Reading side-chain swaps in a nanobody designed against a YwqK family antitoxin

The target is a toxin-antitoxin system YwqK family antitoxin from Corallococcus: MQRVQFDDLMVGDDQLMFWGDRPFSGVAFELFPNGRLAIETGYAEGLMEGGSRTWSELGVVVEEVQHWGGVRHGPSRSWDEEGRLRVEAVYEYGILVAEQRWSESGEKEGGWRMGPDDKLFRMLELNRARFGGRAPPV

The starting nanobody, numbered sequentially along its chain, is: QVQLVESGGGLVQAGGSLRLSCVVSGSLFYILTMGWYRQAPGKQRELVAAITKKGTTNYVDSVKGRFTISKDNAKKTVYLQMNSLKPEDTADYFCNLYLRGNPDYDVWGQGTQVTVSS

This is the structural model for those sequences.
Amino acid sequence: MQRVQFDDLMVGDDQLMFWGDRPFSGVAFELFPNGRLAIETGYAEGLMEGGSRTWSELGVVVEEVQHWGGVRHGPSRSWDEEGRLRVEAVYEYGILVAEQRWSESGEKEGGWRMGPDDKLFRMLELNRARFGGRAPPV
Amino acid sequence: QVQLVESGGGLVQAGGSLRLSCVVSGSLFYILTMGWYRQAPGKQRELVAAITKKGTTNYVDSVKGRFTISKDNAKKTVYLQMNSLKPEDTADYFCNLYLRGNPDYDVWGQGTQVTVSS
Repeated sequence: MQRVQFDDLMVGDDQLMFWGDRPFSGVAFELFPNGRLAIETGYAEGLMEGGSRTWSELGVVVEEVQHWGGVRHGPSRSWDEEGRLRVEAVYEYGILVAEQRWSESGEKEGGWRMGPDDKLFRMLELNRARFGGRAPPV
Repeated sequence: QVQLVESGGGLVQAGGSLRLSCVVSGSLFYILTMGWYRQAPGKQRELVAAITKKGTTNYVDSVKGRFTISKDNAKKTVYLQMNSLKPEDTADYFCNLYLRGNPDYDVWGQGTQVTVSS
């Protein structure tokens, strides 16, 4: 699996990322000034695909995201720097479809789910129909 | 989650000064390129100034010598010091964070209005 820094990738047409003259497949990463890992993002054929993770400067995971086709697709989670879960969300085709937040004490603070009256509902249906046979299940 | 809060806009006479601030949440502040953009009515949003994680700055020609971008790492804040303001500088000013190749971290503030009267 190829690992390269984000600054070493080239941006091509249609926002595909290239390593040399080929669309990038592997992991792009970046470091904090202190040398610790700050972010890792998976790519397949020039597009974000698979897991992406970010850390605090102290090495605590603060965000995890799943991608397919260059956009968020699947579960995502974020934590504060003490490791407490603060947000859990689900995306499909780049569209937020569900979100749950928690307080610092771990109490649920409002949840939200996509419904038929939301502006992006029709776009979600179109993407499900177009890509549902190819995209990972959510 | 990275969030941005801009402040410091307002009404000022030509020749005056303003200092814009953009407070950034989270540790990704240290690794992202940060910039100020502006959009005047009827015009496209344009880059004004940018500062890299290493502190390298870049400015659009029309503001060179008048505007200074800087950052305070302890406060996770990016500043735009605007001196010798002209009516042409009237616009909404936006703070932006950017990670090349990962649009999840292409983040914009809500903007702050700067109005420069003649």

Every structure and outcome here reflects a computed picture of the interface, and none is a laboratory measurement.

The binder's Gly101, in CDR3, hydrogen-bonds through its backbone to the target's Tyr43. Would you expect Gly101Met to improve, impair or maintain binding? It likely impairs it, by prediction. Methionine keeps that bond and reaches the target's Phe6, Ala28, Phe29, Ile39 and Thr41, and new polar contacts appear elsewhere. However, the binder's Leu99 and Asn102 lose touch with target Phe6, and its Arg100 with target Val11, which suggests that the added bulk displaces its neighbours. The starting design remains the running best.

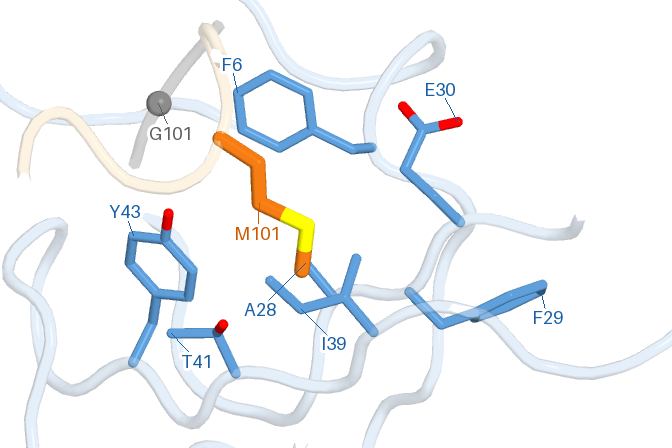
Gly101Met is shown with the old residue in gray, the new one in orange and target residues, including Phe6, Ile39 and Tyr43, in blue. Here and below, any dashes link polar atoms that lie close in one sampled model; the text goes by what most predictions agree on, which may be fewer bonds.

Next door, the binder's Asn102 rests against the target's Phe6 and Met48 and hydrogen-bonds to its Thr41. Does Asn102Gln weaken or strengthen binding? It strengthens predicted binding. Glutamine keeps those contacts, packs against target Thr41 and adds a hydrogen bond to target Ser52, although the binder's Asp104 loses its packing with target Arg72. The extra methylene probably lets the same amide reach further. This design becomes the running best, and Gln102 is carried forward.

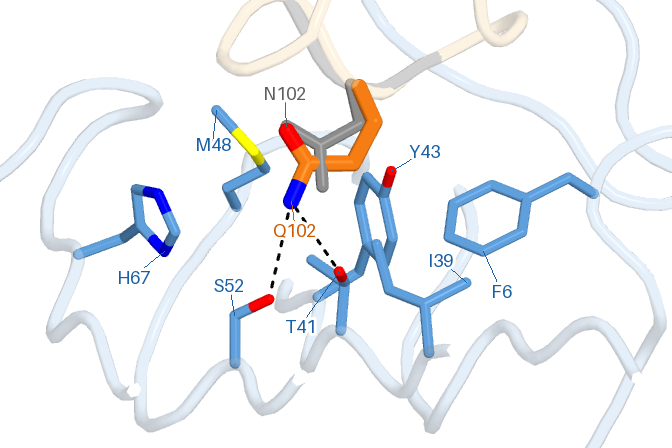
Asn102Gln is shown among target residues Phe6, Thr41, Met48 and Ser52.

With Gln102 in place, the binder's Gly101 still makes its backbone bond to target Tyr43. Does Gly101Met weaken binding in this setting? Yes, it is predicted to weaken it greatly. The nanobody can no longer be placed reliably on the target, so there are no new contacts to read. The loop may have little room for a side chain here.

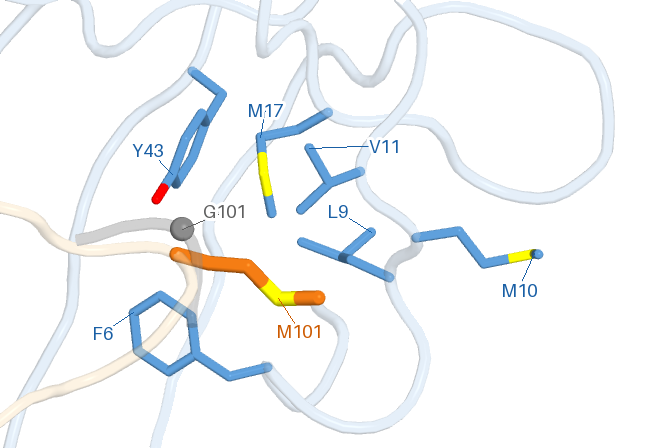
Gly101Met is shown near target residues Phe6, Val11, Met17 and Tyr43.

The binder's Asp104, also in CDR3, hydrogen-bonds to target His67 and forms a salt bridge with target Arg72. What does Asp104Trp do to affinity? It lowers the expected affinity sharply. No trustworthy bound arrangement emerges. A large, neutral indole cannot replace a carboxylate's pairing with arginine, which is a plausible cause.

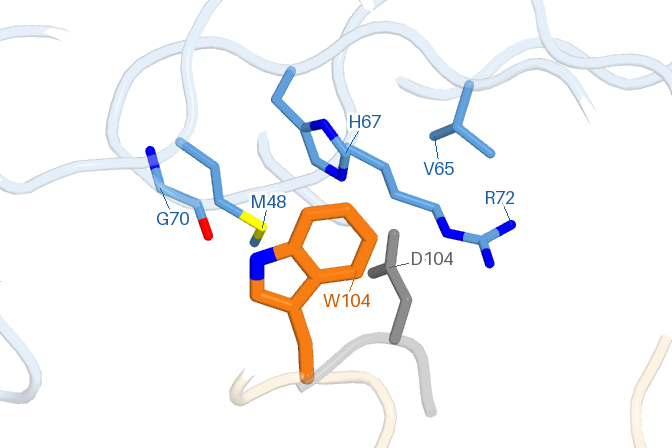
Asp104Trp is laid onto the earlier design's pose beside target residues His67 and Arg72.

Back at the binder's Gly101, whose contact is the backbone bond to target Tyr43, what would Gly101Leu mean for target engagement? Much weaker engagement is predicted. The position of the nanobody becomes uncertain. Taken with methionine, this suggests that the loop needs glycine's small size or its unusual backbone freedom.

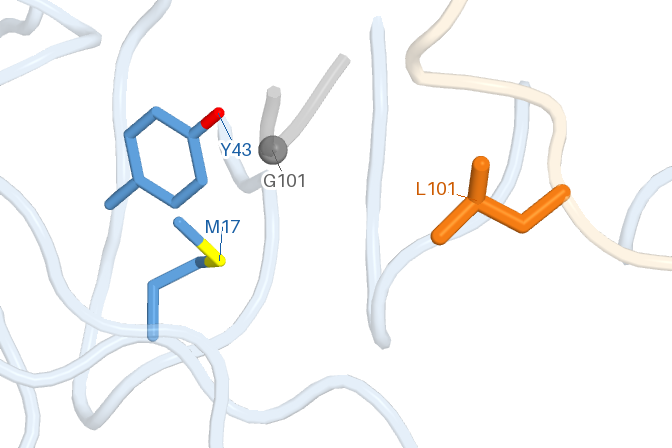
Gly101Leu is laid onto the earlier design's pose beside target residues Met17 and Tyr43.

The binder's Tyr105, in CDR3, lies against the target's Ile39 and Thr54 and hydrogen-bonds to its Glu63. Suppose Tyr105Asn is introduced: what happens to binding? It is expected to weaken severely. The prediction does not settle on a convincing complex. Asparagine can form hydrogen bonds, but it is probably too short to cover that surface and still reach the glutamate.

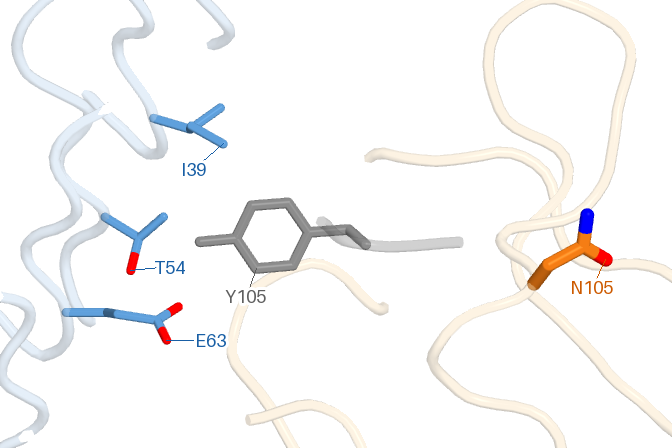
Tyr105Asn is laid onto the earlier design's pose with target residues Ile39, Thr54 and Glu63.

The binder's Pro103, in CDR3, sits against target Met48. Does Pro103Phe improve, impair or maintain binding? It impairs predicted binding badly. No dependable binding geometry remains. Phenylalanine is hydrophobic too, so the trouble may lie in its bulk or in losing proline's restraint on the backbone.

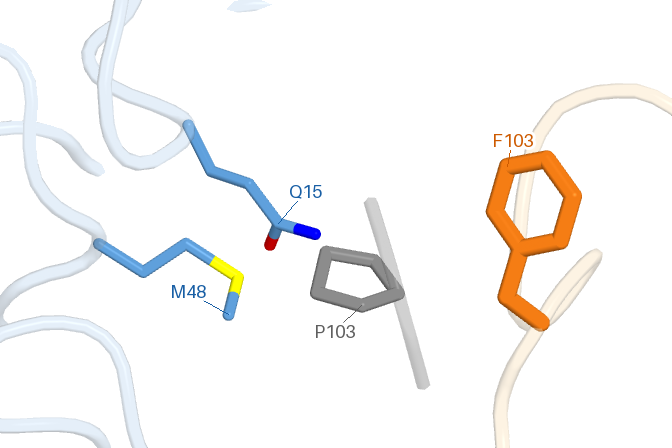
Pro103Phe is laid onto the earlier design's pose near target residues Gln15 and Met48.

In CDR1, the binder's Ile31 nestles against the target's Glu30, Phe32 and Ala38. Does Ile31Tyr strengthen or weaken binding? It weakens modelled binding a great deal. The complex is too uncertain to inspect, but a long aromatic side chain may not fit where the compact isoleucine does.

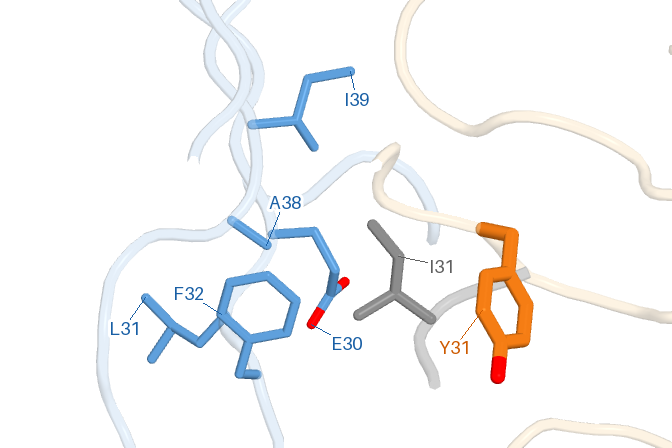
Ile31Tyr is laid onto the earlier design's pose among target residues Glu30, Phe32 and Ala38.

In the running best, Arg100 of CDR3 hydrogen-bonds to the target's backbone at Asp7 and Leu9 and leans on its Asp7 and Val11. Does Arg100Val weaken binding? No, predicted binding looks about the same. Valine keeps only the contact with target Val11, while the binder's Ile31 picks up target Ile39. Arginine's hydrogen bonds seem to add little on balance, perhaps because water competes for them. The running best keeps Arg100.

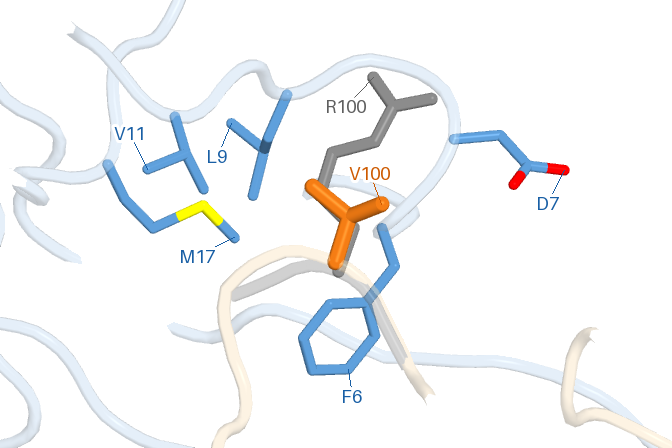
Arg100Val is shown with target residues Asp7, Leu9 and Val11.

The binder's Leu99, in CDR3, touches the target's Phe6 and Ile39. What consequence would you predict for Leu99Val? Computed engagement is far weaker. Valine holds on to Ile39 but loses Phe6. The binder's Leu28 and Ile31 also come to touch target Ile39, while its Ser27 leaves target Glu57. The shorter side chain apparently cannot span this hydrophobic patch.

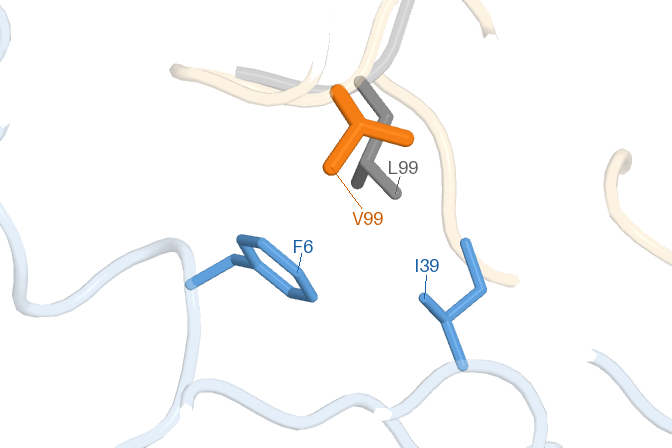
Leu99Val is shown beside target residues Phe6 and Ile39.

Return to the binder's Ile31, which meets the target's Glu30, Phe32 and Ala38. If Ile31Thr is introduced, what happens to binding? It is predicted to weaken drastically. The nanobody finds no reliable seat on the target. Threonine branches like isoleucine but is smaller and polar. Together with tyrosine, it suggests that both size and hydrophobicity matter here.

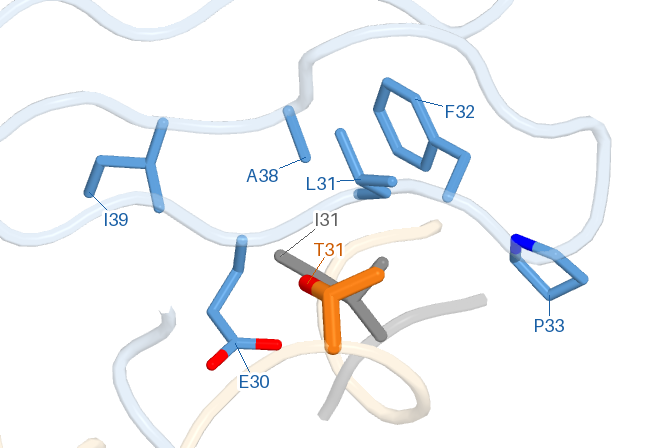
Ile31Thr is shown among target residues Glu30, Phe32 and Ala38.

With the binder's Leu99 bridging target Phe6 and Ile39, would Leu99Tyr improve, impair or maintain binding? It impairs modelled binding heavily. Tyrosine keeps both partners and adds packing and a hydrogen bond with target Glu30. Other binder residues gain contacts, but Ile31 loses target Ala38 and Arg100 stops packing against target Asp7. The contacts alone do not explain so large a drop, though accommodating the ring may strain the fit.

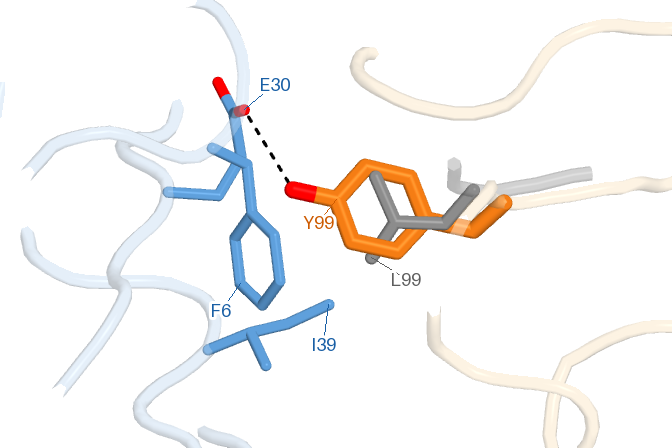
Leu99Tyr is shown with target residues Phe6, Glu30 and Ile39.

The binder's Leu28, in CDR1, rests on target Thr54. Does Leu28Gln weaken or strengthen binding? It weakens it in the prediction. Glutamine still touches Thr54 and adds a hydrogen bond to the backbone of target Trp55. That bond may not repay the cost of taking a polar amide out of water.

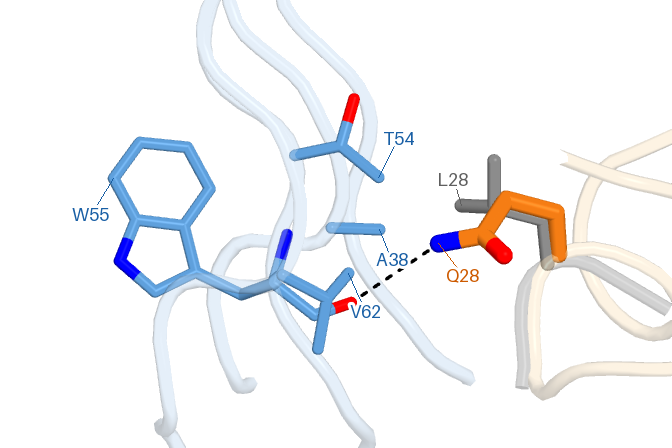
Leu28Gln is shown near target residues Ala38, Thr54 and Trp55.

Also in CDR1, the binder's Tyr30 lies against the target's Phe32, Pro33 and Glu57. Does Tyr30Arg weaken binding? No, it is predicted to strengthen it greatly. Arginine stays on Pro33 and forms a salt bridge with Glu57. The loop's other contacts shift: Leu28 gains target Phe32 and Ala38, Ile31 lets go of that alanine, and Ser27 trades its packing for a hydrogen bond to the backbone of target Trp55. Charge pairing and this repacking probably both help. This design becomes the running best, and Arg30 is carried forward with Gln102.

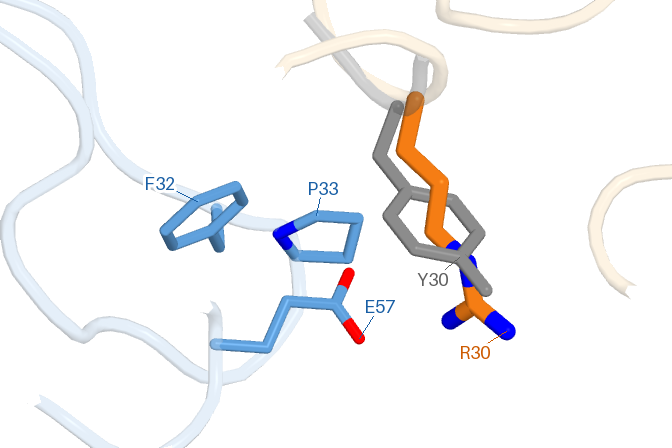
Tyr30Arg is shown with target residues Phe32, Pro33 and Glu57.

In this running best, the binder's Leu99 still contacts target Phe6 and Ile39. What does Leu99Phe do to affinity? It lowers predicted affinity steeply. No credible bound position is found. Since valine and tyrosine also fare poorly, the site seems to call for leucine's particular length and shape.

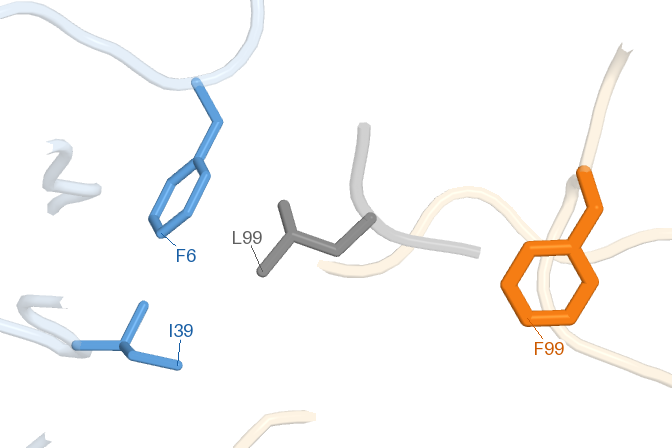
Leu99Phe is laid onto the earlier design's pose beside target residues Phe6 and Ile39.

The binder's Asp104 hydrogen-bonds to target His67 and lies against target Arg72, with which it forms a salt bridge. How would Asp104Asn change target engagement? Much weaker engagement is expected. Asparagine makes only a hydrogen bond to Arg72. The binder's Leu99 also loses target Phe6 and Ile39, and its Gln102 stops packing against target Thr41. Because the shape hardly changes, the missing negative charge is the likely cause, which fits the tryptophan result too.

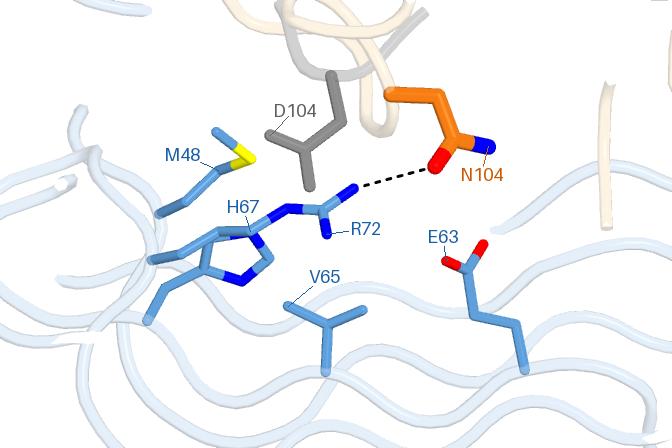
Asp104Asn is shown with target residues Val65, His67 and Arg72.

The best design overall is Tyr30Arg + Asn102Gln, with a confidently modelled interface and far better predicted binding than the start: QVQLVESGGGLVQAGGSLRLSCVVSGSLFRILTMGWYRQAPGKQRELVAAITKKGTTNYVDSVKGRFTISKDNAKKTVYLQMNSLKPEDTADYFCNLYLRGQPDYDVWGQGTQVTVSS

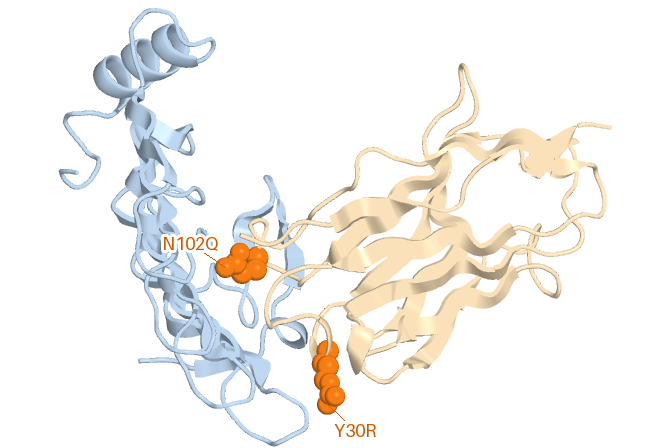
The whole final complex is shown with the target in pale blue, the binder in pale orange and the changed side chains, Arg30 and Gln102, as orange spheres.

The predictions favor a binder whose CDR3 fits the target closely. They prefer leucine at 99 across the target's Phe6 and Ile39, glycine at 101 beside its Tyr43, and glutamine at 102 reaching its Thr41 and Ser52. Further along, they prefer proline at 103 on target Met48, a negative charge at 104 facing target His67 and Arg72, and tyrosine at 105 between target Ile39 and Glu63. Binder position 100 looks more forgiving, at least toward valine.

In CDR1, the predictions favor aliphatic side chains, leucine at 28 and isoleucine at 31, around target Phe32, with arginine at 30 to pair with target Glu57. They argue against adding bulk at 101 or 103, resizing 31 or 99, shortening 105, neutralizing 104 or making 28 polar, even where a swap offers extra contacts.